Researcher: The target is an Fe2OG dioxygenase domain-containing protein from Betaproteobacteria: MTAHLTDALLERGWVVDTTLFSREDVAALRVACEAEWRDGKFHEAATGRAEGQRRRAEIRSDSVLWLDEARPSPALSRYFAILDEIRVAVNRQLFLGLHDLEAHFAVFPEGTFYKKHLDRFRDDDARTLTAVLYLNEAWQPENGGQMRLYLDEDCTDYRDIEPEAGTLALFLSGRFWHEVLPARCPRLSVTGWFRRRNESLPW

The starting binder is a nanobody: EVQLVESGGGLVQPGRSLTLSCAASGSTIISYNMGWYRQAPGKQRELVAAIEGSRIYYADSVKGRFTISRDNAKNSIYLQMNSLRPEDTALYYCARLVNGPGGRNYWGQGTQVTVSS

Modelled complex:
Amino acid sequence: MTAHLTDALLERGWVVDTTLFSREDVAALRVACEAEWRDGKFHEAATGRAEGQRRRAEIRSDSVLWLDEARPSPALSRYFAILDEIRVAVNRQLFLGLHDLEAHFAVFPEGTFYKKHLDRFRDDDARTLTAVLYLNEAWQPENGGQMRLYLDEDCTDYRDIEPEAGTLALFLSGRFWHEVLPARCPRLSVTGWFRRRNESLPW
Amino acid sequence: EVQLVESGGGLVQPGRSLTLSCAASGSTIISYNMGWYRQAPGKQRELVAAIEGSRIYYADSVKGRFTISRDNAKNSIYLQMNSLRPEDTALYYCARLVNGPGGRNYWGQGTQVTVSS
Repeated sequence: MTAHLTDALLERGWVVDTTLFSREDVAALRVACEAEWRDGKFHEAATGRAEGQRRRAEIRSDSVLWLDEARPSPALSRYFAILDEIRVAVNRQLFLGLHDLEAHFAVFPEGTFYKKHLDRFRDDDARTLTAVLYLNEAWQPENGGQMRLYLDEDCTDYRDIEPEAGTLALFLSGRFWHEVLPARCPRLSVTGWFRRRNESLPW
Repeated sequence: EVQLVESGGGLVQPGRSLTLSCAASGSTIISYNMGWYRQAPGKQRELVAAIEGSRIYYADSVKGRFTISRDNAKNSIYLQMNSLRPEDTALYYCARLVNGPGGRNYWGQGTQVTVSS
């Protein structure tokens, strides 16, 4: 199930998969995300870490709902189970030391974006592998909202990833600059970050 | 350009030892995640041992038998393989893995280890 992911991560540090999440898995997540959105449970996303966190609409303009792995709904139980399989496989094959996961739903309403950034922002940031699962059925190119993944440090070579339902993007959090281009339609995703622990882990 | 060159493979009897070497040129290996991988015919490539700074990893199948080490002056890593078994037969690769902006992974050509009576 996961061998193609770990091979790609070893070779180039990123992979796009359309096979790990079934249509039913994605539909259940979308329904859950939409329900929480309608119930007003989302918060405008912040940038920075800990005490430095601030809302910066000029940098990112999505809204997020952080997920609780301890008490998952059935839809989220499948999500977390699949990501745990990824964690085990990646640790076995790449020596990354992935310890835990933080994850949120994200909604980009019409006209919103996220400027070029790295997910592993500071030296003390433990984020190591980013996983983004997209929830949007029949996404059209004119809707915008692609994740632009920059493949080099100078950000001159890139791959645009459409936010189509069932698409899972994995990439090394400290290596790949990326952005979300402005979306013309609401754009839904589940974003997770696998984090490494300090030197006590088997790496 | 970074190059990794493995050496030290060969045909050996079960219970014997081999030392694999991986010499790097074109860039330092200091502070990088360096690993030995192996791949037997028809099998997935697997991580055998790795070193990053002071941290060291061994796969369960080789723990206690294999030792990874690094010589910064020679810009090289080594894999001491003791008590070799037929299931250790594989093509062994050296790798430098990078998790930072602008980096890329580098792989050697591989060196064959065959354990057979």

Where do they meet?

Modeller: Binder N33, L47, A50, R55 and Y57 surround the target's loop residue F95, while binder Y37, L97 and W107 cover its helical L10. Binder E52 forms a salt bridge with target R196, and CDR3 reaches target G174 and R175. Numbering is sequential along each chain, with no antibody scheme. All structures and outcomes here are predictions, unsupported by measurements.

Researcher: With the starting design as parent, what does E52Q in CDR2 do?

Modeller: Computed binding goes down sharply. Glutamine is about the size of glutamate but lacks the charge for the salt bridge with target R196, and the candidate has no reliable placement. That charge pair probably helps anchor the binder.

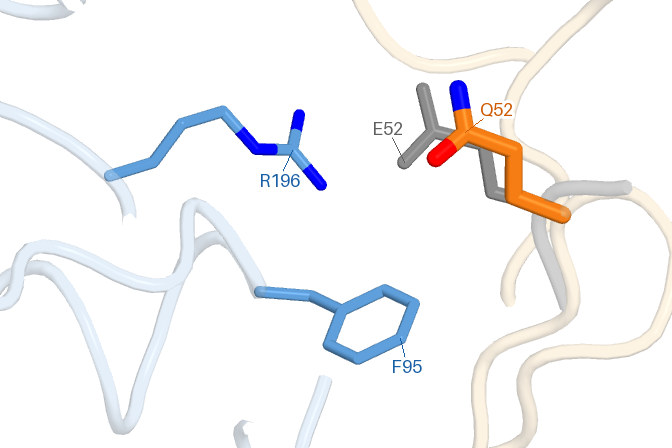
E52Q overlaid on the parent's pose near target F95 and R196, with the old side chain gray, the new one orange and target residues blue. Each close-up shows one of several predicted models, with close polar atoms joined by dashes; the text counts only contacts that most of the models share.

Researcher: And I51L+L97Y, in CDR2 and CDR3?

Modeller: The pair is predicted to be strongly deleterious. In the parent, I51 only grazes target F95 and L97 rests against target L10; the candidate's pose is uncertain. Tyrosine may crowd that nonpolar contact, but the two effects cannot be separated.

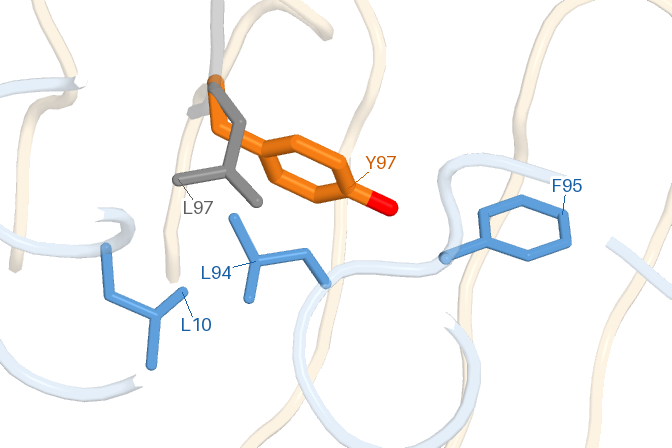
L97Y overlaid on the parent's pose, with target L10, L94 and F95.

Researcher: How does R55S in CDR2 fare?

Modeller: It is far inferior by the score. The arginine lies against target F95 and pairs with target E199, despite sitting near the positive R196. Serine is probably too short for either contact, though no dependable pose shows this.

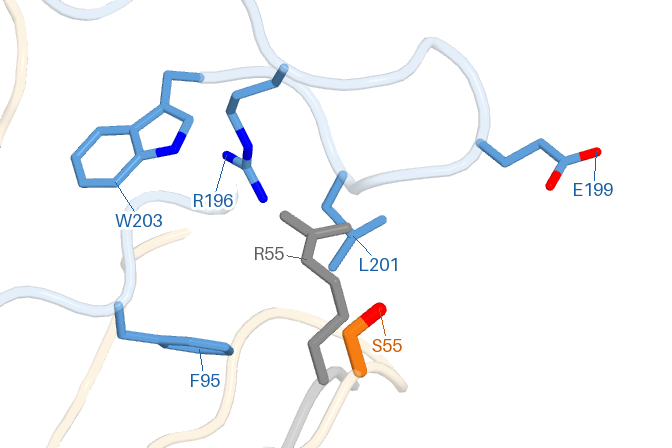
R55S with target F95, R196 and E199.

Researcher: What about I51G?

Modeller: It underperforms in silico. The isoleucine hardly meets target F95, so contacts explain little, and the candidate's placement is unresolved. Glycine may loosen the structure supporting CDR2.

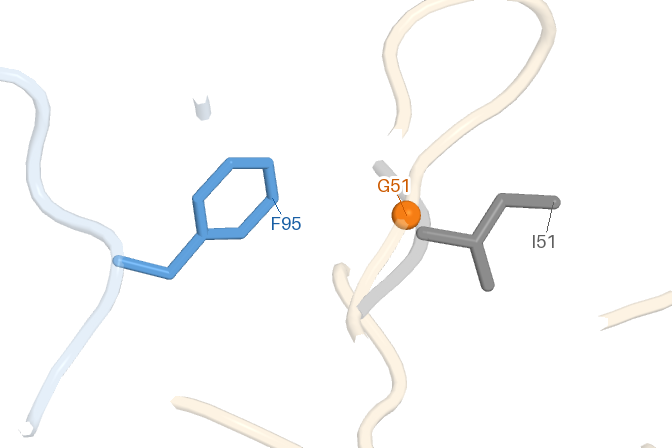
I51G overlaid on the parent's pose beside target F95.

Researcher: Staying in CDR2, what comes of I56F+Y57I?

Modeller: It is computed to be highly unfavorable. The parent's I56 is peripheral, whereas Y57 leans on target F95. Losing that aromatic partner is a plausible cause, but with two mutations and no trustworthy pose, this remains a guess.

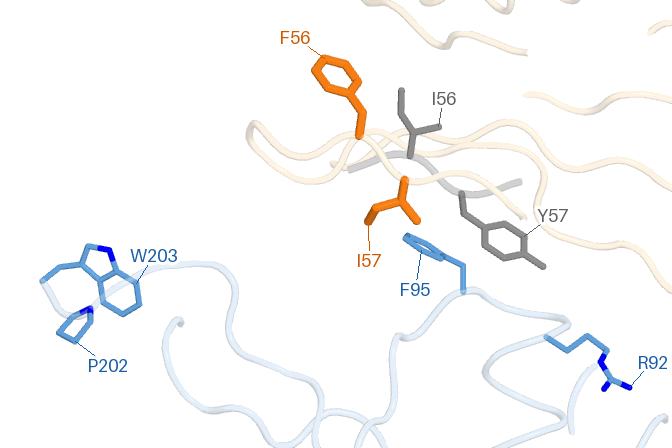
I56F+Y57I with target R92, F95, P202 and W203.

Researcher: What happens with the CDR3 charge reversal R104E?

Modeller: Computed binding falls steeply. Binder R104 only brushes target R175, and an acid might seem a better neighbor for it, yet the candidate cannot be placed with confidence. The contacts do not explain the loss.

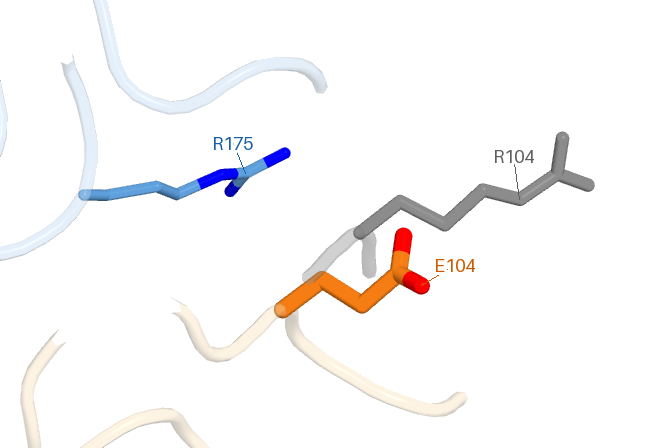
R104E beside target R175.

Researcher: And N99L, also in CDR3?

Modeller: It is predicted to be beneficial and becomes the parent. Asparagine only skims the surface around target T128 and L172. Leucine settles against target L96 and L172, and its backbone hydrogen-bonds to that of target R175. Binder L97 also gains contact with target L94. A nonpolar side chain seems to suit this partly hydrophobic patch.

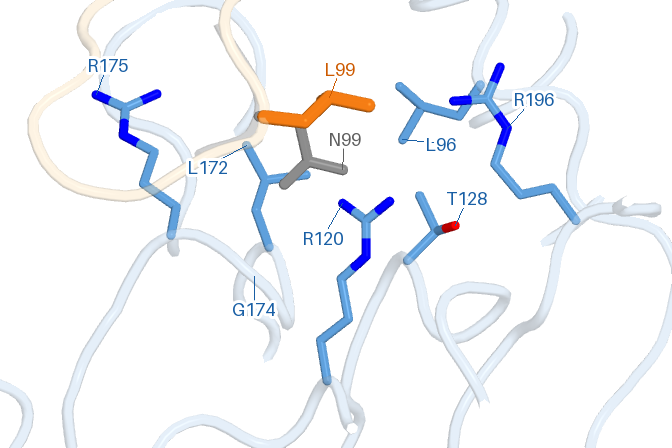
N99L with target L96, T128, L172 and R175.

Researcher: On that parent, what does R55S+Y57K do?

Modeller: It underperforms by a wide margin in silico. Serine nearly loses arginine's contact with target F95, although lysine still meets that ring as tyrosine does. Hydrogen bonds from binder N33 and Y37 to the target backbone also vanish. R55S alone fares badly on the starting design, so it may account for much of this.

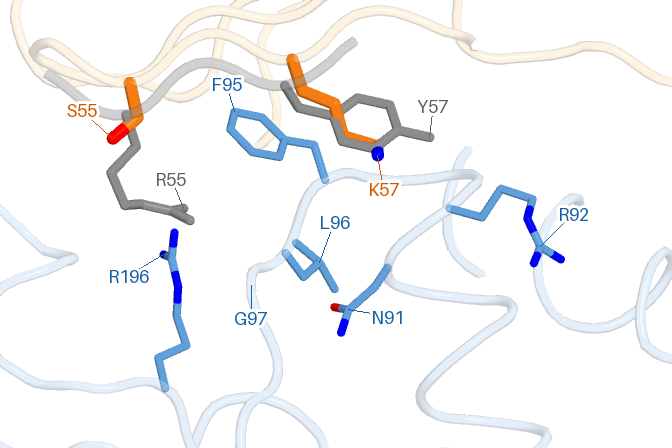
R55S+Y57K with target R92, F95 and R196.

Researcher: What about N105F in CDR3?

Modeller: Computed binding goes up, and the mutation is carried forward with N99L. Asparagine hydrogen-bonds to target R175 and the backbone of target L10; phenylalanine instead lies against target L10 and L94. Nearby contacts shift, with binder L99 exchanging target L172 for T128 and R196. Covering the helical leucines apparently outweighs the lost hydrogen bonds.

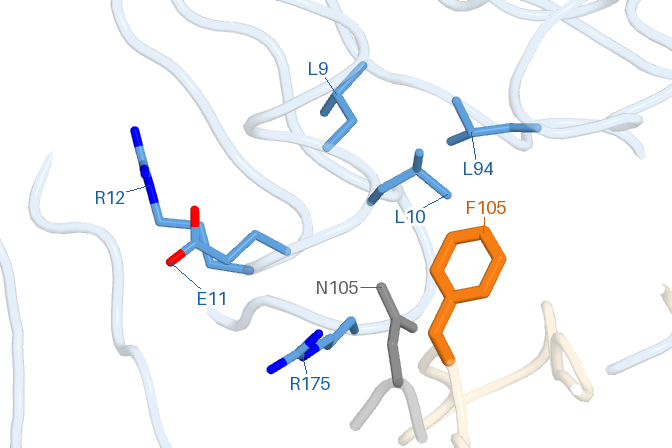
N105F with target L10, L94 and R175.

Researcher: How does S31W in CDR1 compare?

Modeller: It is far inferior to the parent by the score. Serine touches target P202, and with tryptophan no convincing pose emerges. The large ring may be hard to accommodate there.

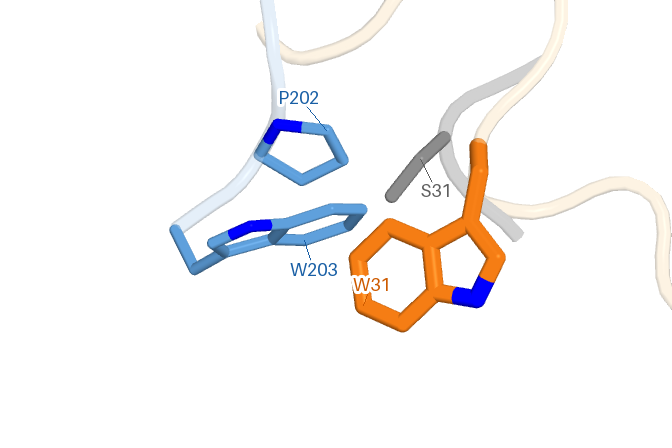
S31W with target P202 and W203.

Researcher: And L99W?

Modeller: It is computed to be unfavorable. Tryptophan keeps leucine's contacts with target T128 and R196 and adds L96, but the backbone hydrogen bond to target R120 disappears, and binder L97 loses target L96. The extra bulk may displace the loop.

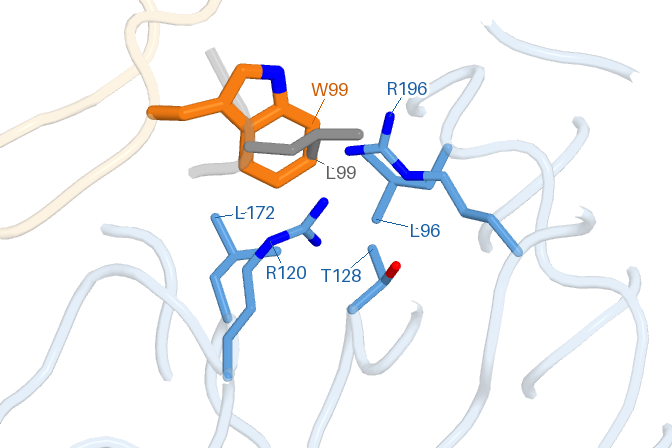
L99W with target L96, R120, T128 and R196.

Researcher: What does N33I+V98D do, across CDR1 and CDR3?

Modeller: It outperforms the parent in silico, and both mutations are kept. Isoleucine trades asparagine's hydrogen bond to the target F95 backbone for nonpolar contact with F95 and L96, while binder R55 now bonds to that backbone. Binder Q44 also gains a hydrogen bond to target D7. Neither valine nor aspartate at 98 contacts the target consistently. The contacts point toward N33I, but no candidate isolates it.

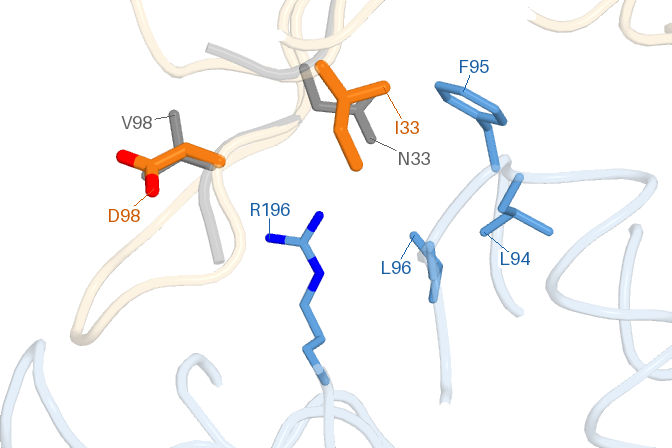
N33I+V98D with target L94, F95, L96 and R196.

Researcher: From there, what about S31W+L99D?

Modeller: The combination is predicted to be deleterious. Position 31 has no lasting target contact before or after. Aspartate retains leucine's contacts with target L96 and T128 and forms salt bridges with target R120 and R196. Burying its charge may cost more than those bridges repay, although S31W, unfavorable alone on an earlier parent, could be responsible instead.

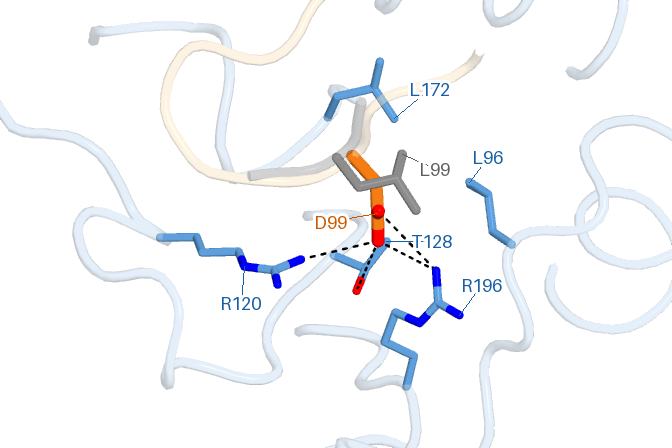
L99D with target L96, R120, T128 and R196.

Researcher: How does I33A+G102H fare?

Modeller: Computed binding goes down. Alanine still meets target F95 but no longer reaches L96. In CDR3, histidine loses glycine's backbone hydrogen bond with target G174, and binder P101 leaves target F121 while gaining a bond to R175. Either the smaller side chain or the rearranged loop could be the cause.

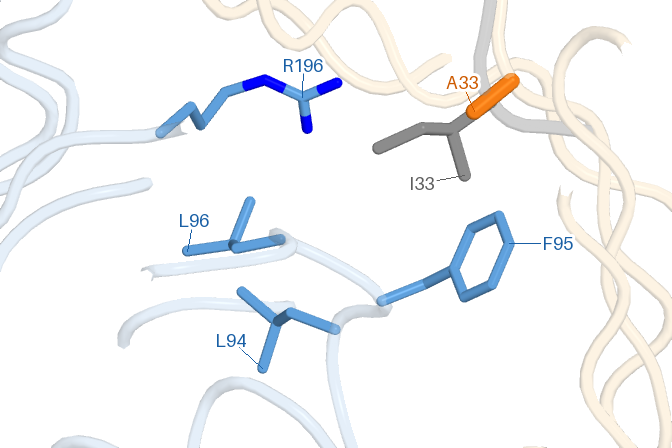
I33A with target L94, F95, L96 and R196.

Researcher: And R55M?

Modeller: It is inferior by the score. Methionine removes the like-charge pairing with target R196, but gives up arginine's hydrogen bond to the target F95 backbone and most contact with that residue. Those interactions seem worth more than relief from the repulsion.

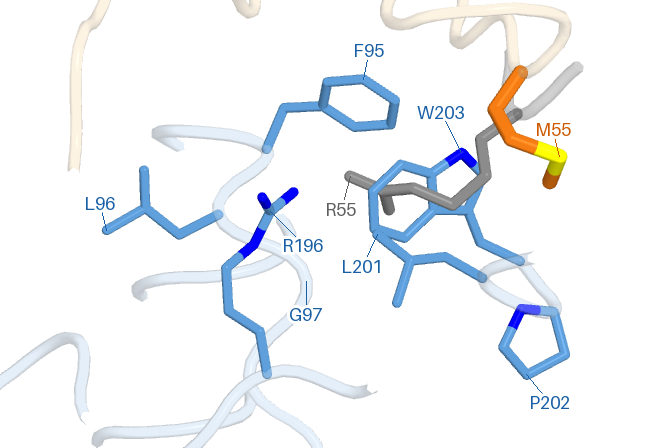
R55M with target F95, L96 and R196.

Researcher: What about G100L+F105I in CDR3?

Modeller: That candidate underperforms in silico. Leucine makes fuller contact with target D123 than glycine does, but isoleucine touches only target L10, whereas phenylalanine spans L10, L94 and L172. Reduced hydrophobic coverage or the loss of glycine's flexibility could explain it.

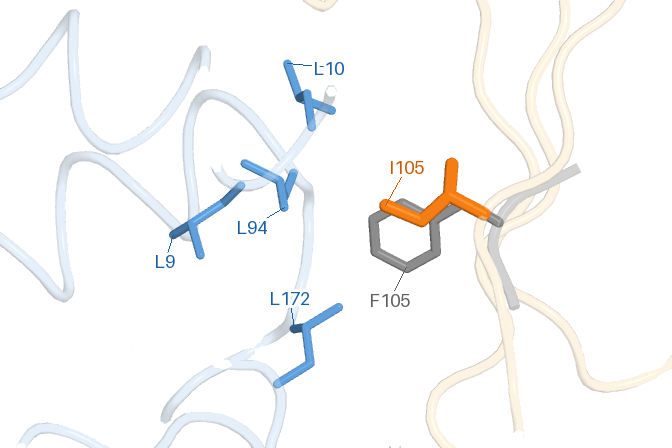
F105I with target L9, L10, L94 and L172.

Researcher: Which design comes out best overall?

Modeller: N33I+V98D+N99L+N105F, which is far superior to the start by the score and has a confidently predicted interface: EVQLVESGGGLVQPGRSLTLSCAASGSTIISYIMGWYRQAPGKQRELVAAIEGSRIYYADSVKGRFTISRDNAKNSIYLQMNSLRPEDTALYYCARLDLGPGGRFYWGQGTQVTVSS

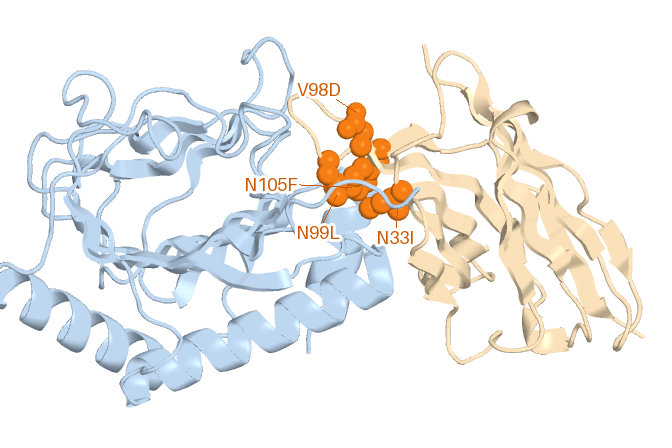
The whole final complex, with the target pale blue, the binder pale orange and the side chains of N33I+V98D+N99L+N105F as orange spheres.

Researcher: What does this target want from a binder?

Modeller: The predictions favor covering two hydrophobic areas. Binder I33, A50, R55 and Y57 enclose target F95, with I33 and L99 reaching the adjacent L96. Binder Y37, F105 and W107 bring aromatic rings to target L10. Position 99 does best with a medium-sized nonpolar side chain and 105 with a phenyl ring; isoleucine looks suitable at 33, though that evidence comes from paired mutations.

Around this core, they favor an acid at binder 52 facing target R196, arginine at 55 to hold the target F95 backbone, and arginine over glutamate at 104, for reasons that remain unclear. They argue against tryptophan at 31 or 99 and glycine at 51, and more tentatively against replacing Y57 or the CDR3 glycines at 100 and 102. An added salt bridge or a removed repulsion does not guarantee better predicted binding, so the hydrophobic fit and backbone hydrogen bonds are worth preserving first.